The target is a transposase from the Terrabacteria group.

Target sequence: MREPYTQLYVHLVWATWDRLPFITPDIEPRIYAAIAQKCRDLKCVPIAIGGIEEHIHLLTRFHTTVPIATLAKEVKGSSSHLVTHEIAPSQPFKWQGAYGAFTIRKSEVPKVKAYIENQKQHHAEHSLEPEFEEVFEQDESGD

Starting binder sequence: QRRVYSKDELGRLMRQVNRAIEARHREAARRGDSGEPEYAANKARLAAIIRSFIETGGDSSRMADQLLAFLRELQ

Computed backbone of the complex, before any changes:
Amino acid sequence: MREPYTQLYVHLVWATWDRLPFITPDIEPRIYAAIAQKCRDLKCVPIAIGGIEEHIHLLTRFHTTVPIATLAKEVKGSSSHLVTHEIAPSQPFKWQGAYGAFTIRKSEVPKVKAYIENQKQHHAEHSLEPEFEEVFEQDESGD
Amino acid sequence: QRRVYSKDELGRLMRQVNRAIEARHREAARRGDSGEPEYAANKARLAAIIRSFIETGGDSSRMADQLLAFLRELQ
């Protein structure tokens, strides 16, 4: 069966519980690697991953067979599992339940990629794009 | 105190510290002060406590002592 022609890109953003700075420099690369690998397992093509100690941005091309909610759940779940079972089992690492998701046009991919790859500098300089930093806080019970 | 703290107890202490940092930053803004150097330093200190916990193999008593001392300084 022939694959459809698609140019489907999503920008996901999510934060640690209470925006605690759990993503320290020592563990950040492993967290990002787990996210990227889960994207590939789901037939997605990760383009950029970035953030600071309290949140993550992911830009990925996504596959027509994977709902965005499933992608978000899987990348959050895989990275949380890695931290709590391999990296820092005693640490109370937890993601918040909510996430932000924004569709991205192919022509805007380079701009969003650059924004994500420079997250630490953007936060240090207060040069953020507010619409890309919105994550609605849902009930903390995980409804 | 030399007790062992659960993950949930450490999480609540970290949240208390984090919210105290945020409250202090809002207070600076109400005074017309940016407060950004202090805010950045406080967030970095909290991150350093979390990093030290990982590096020392999860000493919950030490982490709790650090968080409580930091909380007292913020209040």

All structures and binding effects here are predicted from modeled interfaces, not measured.

## Design 1: K43L and F53Y

The changes modeled are K43L and F53Y, and they appear to impair binding severely. In the starting binder's second helix, F53 rests against target S90 and Q91, while K43 only grazes the target. The variant has no reliable bound pose, so contacts cannot explain the loss. Neither change is kept.

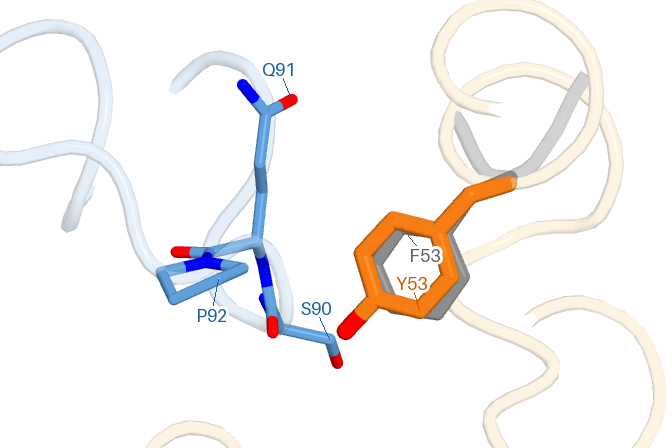
F53Y overlaid on the earlier pose near target S90, Q91 and P92, with the old side chain gray, the new one orange and target residues blue. Dashes in these pictures mark polar contacts in a single prediction; some don't hold up in repeat predictions, and the text doesn't count them.

## Design 2: K7D and F53T

Adding K7D and F53T is expected to weaken binding. In the first helix, binder K7 hydrogen-bonds to the backbone of target P89 and lies against target S90 and P92. The shorter D7 and T53 hardly reach this loop, which may explain the loss. The start remains the running best.

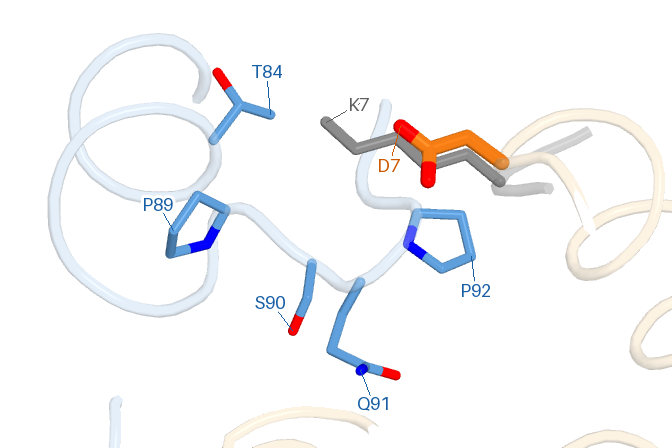
K7D beside target P89, S90 and P92.

## Design 3: R51Q

Per the model, R51Q probably boosts affinity. Arginine in this second-helix position simply rests on target T24. Glutamine keeps that contact, adds a hydrogen bond to T24 and touches target D26, suggesting that its amide suits this polar patch. Binder R15 also gains a salt bridge to target D18. This becomes the running best.

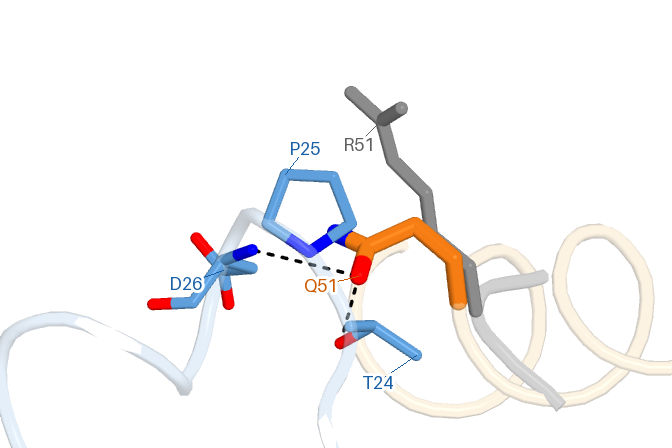
R51Q beside target T24, P25 and D26.

## Design 4: I54T

Modeled next is I54T, which appears to leave binding about the same. Binder I54, in the second helix, now only skims the target, whereas threonine settles against target A88. Losses elsewhere, including binder R15's salt bridge, may offset this. The change is not kept.

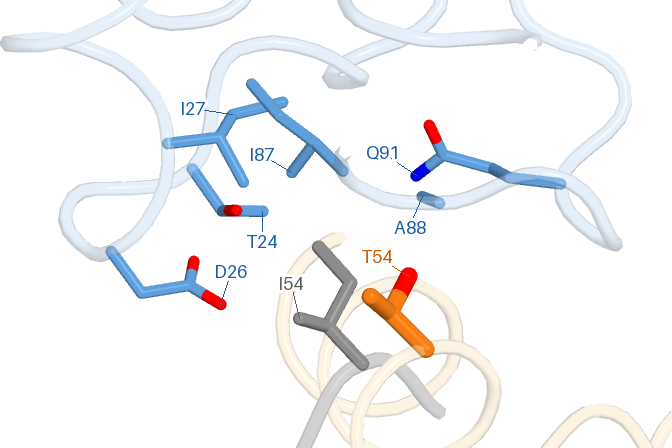
I54T near target I27, A88 and Q91.

## Design 5: M14I and Q51S

Adding M14I and Q51S is predicted to make binding much weaker, and both are dropped. Binder M14, in the first helix, covers a hydrophobic patch of target L20, F22 and P92. Branched isoleucine might fit it poorly, or serine might fall short of target T24, but no dependable pose emerges to distinguish these explanations.

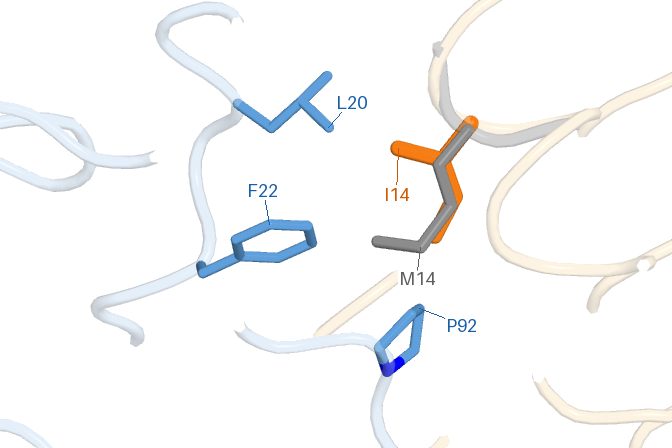
M14I beside target L20, F22 and P92.

## Design 6: A47I and Q51N

Per the model, A47I with Q51N probably lowers affinity sharply. Binder A47, in the second helix, sits against target P21, and isoleucine also reaches target T24 and E53. However, binder position 51 loses its hydrogen bond to target T24, and binder N18 loses one to target D18. The added bulk apparently does not compensate, and neither change is kept.

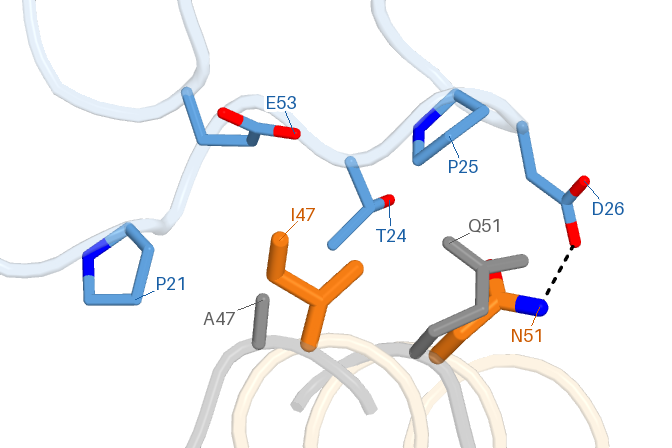
A47I and Q51N near target P21, T24 and E53.

## Design 7: R15S and R19N

Here R15S and R19N are modeled, and they appear to impair binding greatly. Both arginines, in the binder's first helix, form salt bridges with target D18. Serine substitutes a hydrogen bond, asparagine scarcely reaches, and binder N18 again loses a hydrogen bond. This suggests that the aspartate favors positive partners. The arginines stay.

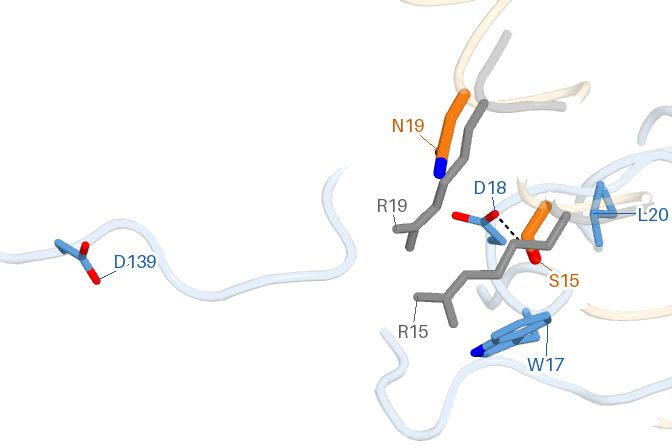
R15S and R19N near target W17 and D18.

## Design 8: R15Y and N18W

Introducing R15Y and N18W is expected to weaken binding greatly. Binder N18 hydrogen-bonds to both the backbone and side chain of target D18, which also pairs with binder R15. Two bulky aromatics plausibly disrupt this polar network, though the variant cannot be placed with confidence. Both are discarded.

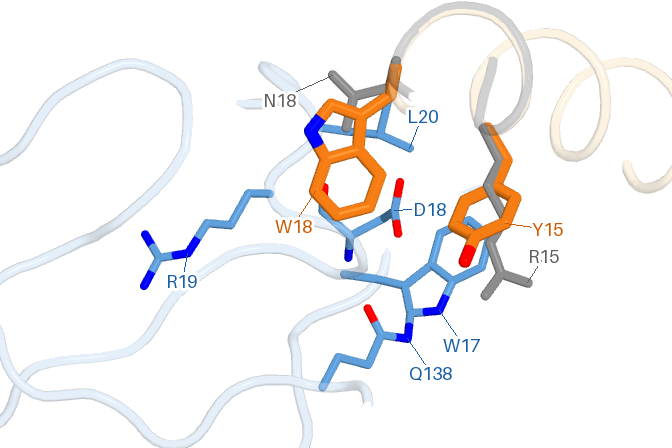
R15Y and N18W overlaid on the earlier pose near target W17, D18 and L20.

## Design 9: Q51A and F53Y

According to the model, Q51A with F53Y probably lowers affinity steeply, so neither is kept. Alanine cannot reproduce glutamine's hydrogen bond to target T24. As in design 1, a variant carrying F53Y lacks a trustworthy pose, which casts suspicion on the added hydroxyl without isolating its effect.

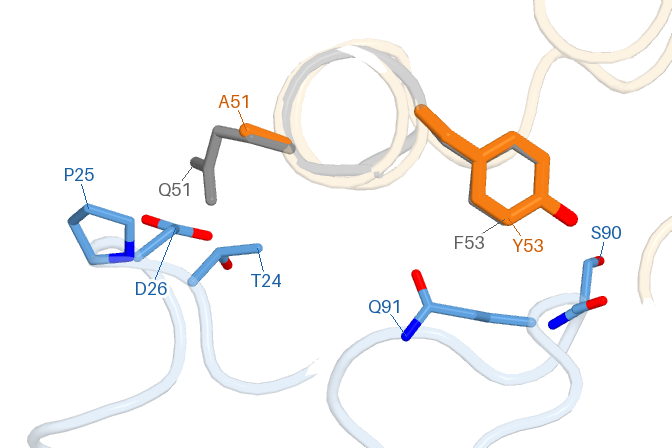
Q51A and F53Y overlaid on the earlier pose near target T24, D26, S90 and Q91.

## Design 10: K7V and I50V

The modeled pair is K7V and I50V, and it appears to impair binding severely. Binder V7 loses the hydrogen bond to target P89. In the second helix, V50 retains target T24 but gives up target P21 and F22. Shorter reach at either position could be responsible, and the running best is unchanged.

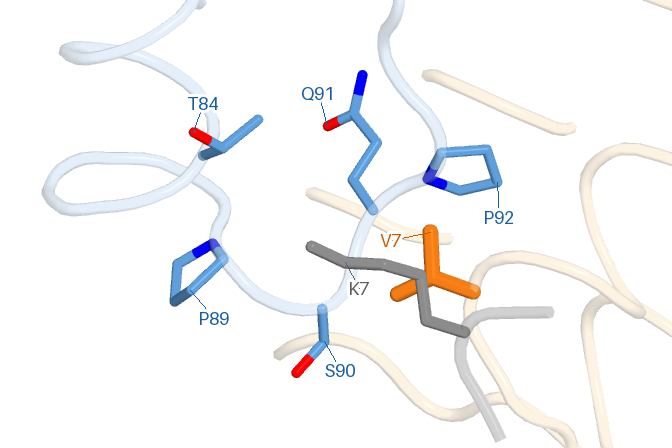
K7V beside target P89, S90 and P92.

## Design 11: L10R

Adding L10R is predicted to make binding much weaker. Binder L10, in the first helix, only brushes target S90 and P92. Arginine instead forms a salt bridge with target D18, while binder K7, E36 and I50 each lose contact with a target residue. The new bridge may come at the cost of shifting the binder. Leucine is retained.

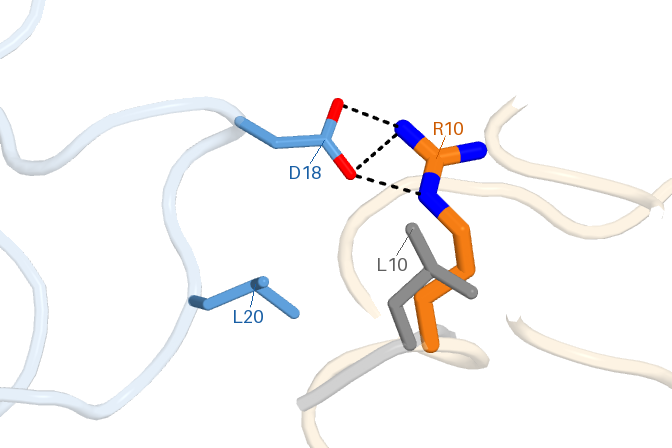
L10R near target D18 and L20, with the old binder overlaid on the new pose.

## Design 12: K43R and I54T

Per the model, K43R with I54T probably boosts affinity. Both old residues are marginal at the interface. Binder R43 now hydrogen-bonds to the backbone of target R19, and T54 meets target A88 and hydrogen-bonds to target Q91, although binder Q51 loses its bond to target T24. Since I54T alone is neutral, the gain likely needs R43. Both changes carry forward.

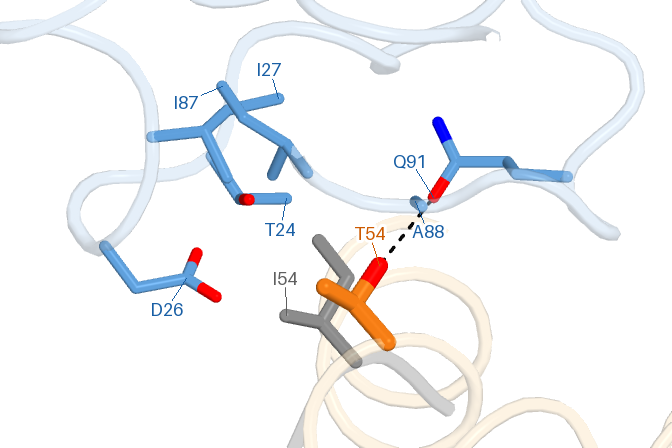
I54T near target T24, A88 and Q91.

## Design 13: M14L and E22R

M14L and E22R are modeled together and appear to enhance binding. Leucine preserves methionine's contacts with target L20, F22 and P92. Binder E22, in the first helix, has no stable partner, whereas arginine forms a salt bridge and a backbone hydrogen bond with target D18. Charge reversal is a plausible cause, though it is not tested alone. Both join the running best.

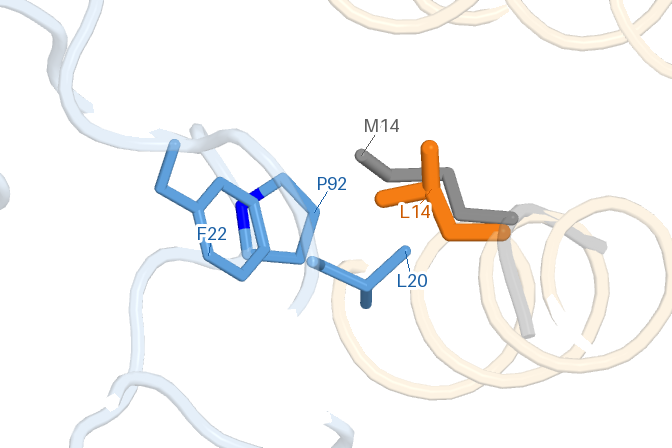
M14L beside target L20, F22 and P92.

## Design 14: K7H and F53T

Adding K7H and F53T is expected to make little difference to binding. Binder H7 gains a backbone hydrogen bond to target P89 and contact with target P92, while T53 largely withdraws from target S90 and Q91. The effects may cancel, with histidine holding the loop as aspartate does not in design 2. Neither is adopted.

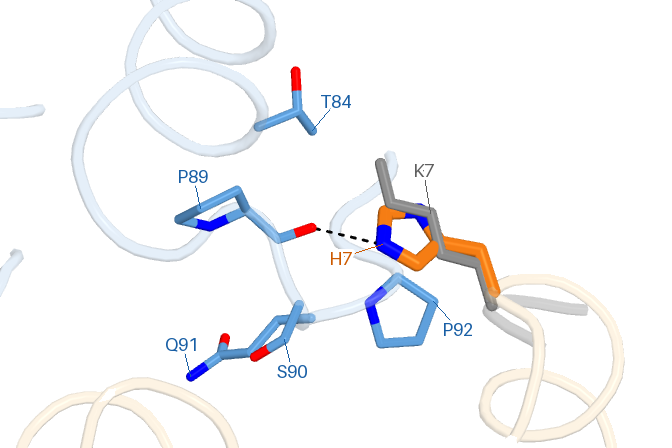
K7H beside target P89, S90, Q91 and P92.

## Design 15: K7N and L46F

In the model, K7N with L46F probably lowers affinity. Binder N7 trades target S90 and Q91 for P92. In the second helix, F46 keeps target P21 and adds L20, but binder R22 loses its salt bridge to target D18. The losses seem to outweigh the extra hydrophobic contact, and both changes are dropped.

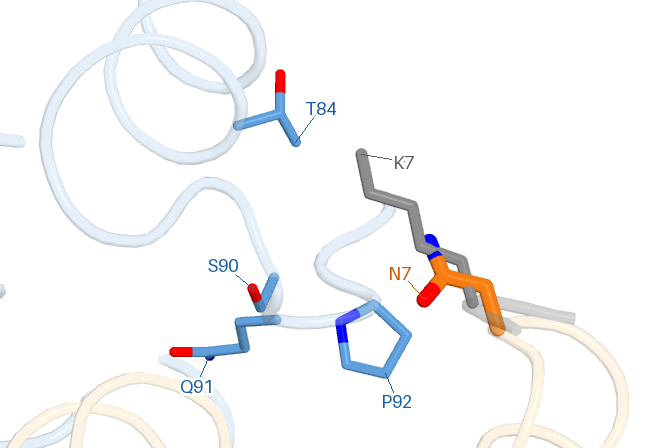
K7N beside target S90, Q91 and P92.

## Design 16: Q51R and T54R

Modeled here are Q51R and T54R, which appear to leave binding essentially unaffected. Unlike the neutral residues they replace, both arginines form salt bridges with target D26, and R54 adds hydrogen bonds to target T24 and the F22 backbone. The contacts do not explain why no gain follows. The running best stands.

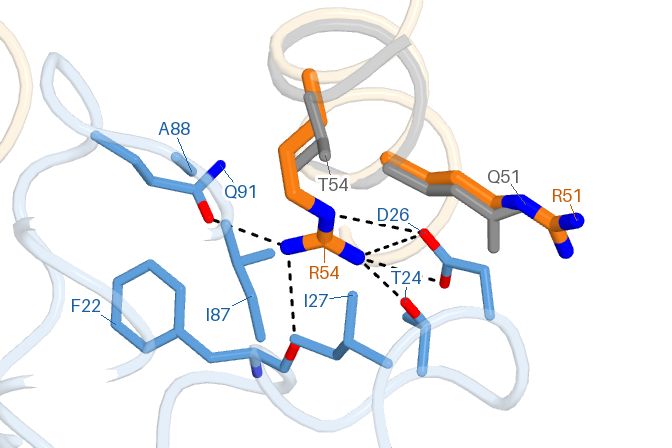
Q51R and T54R near target F22, T24, D26 and Q91.

## The best design and what the target favors

Design 13 is the best overall. It carries M14L, E22R, K43R, Q51 from R51Q, and I54T, and is predicted to bind far better than the start, with a confidently modeled interface.

Final binder sequence: QRRVYSKDELGRLLRQVNRAIRARHREAARRGDSGEPEYAANRARLAAIIQSFTETGGDSSRMADQLLAFLRELQ

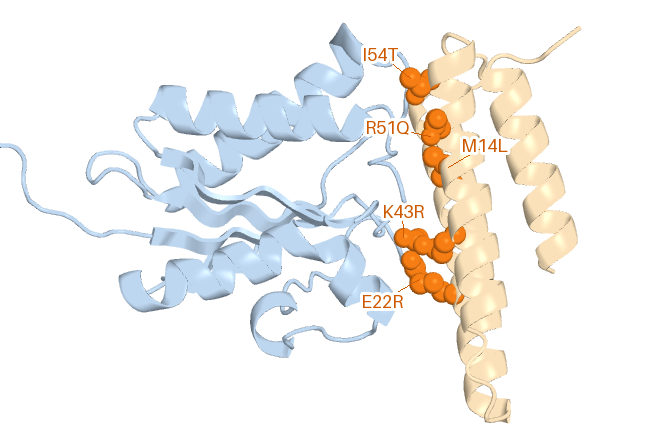
The final complex, with the target pale blue, the binder pale orange and side chains that differ from the start as orange spheres.

The predictions favor a positive, polar cluster around target D18, formed by binder arginines at 15, 19 and 22 and asparagine at 18. Target L20, P21 and F22 suit aliphatic partners: leucine or methionine at binder position 14, with L46, A47 and I50. Around these, the favored binder residues are R43 to reach the target backbone, Q51 beside target T24, and K7, F53 and T54 along the target loop from A88 to P92. Position 54 tolerates several side chains, and histidine at 7 is accepted together with threonine at 53.

The predictions argue against arginine at binder position 10 and against stripping positive charge from around target D18. On the evidence of paired changes only, they also disfavor aromatics at binder positions 15, 18 and 46, tyrosine at 53, isoleucine at 14 or 47, and shorter side chains at 7, 50 or 51. Extra contacts, even salt bridges, do not by themselves ensure better predicted binding.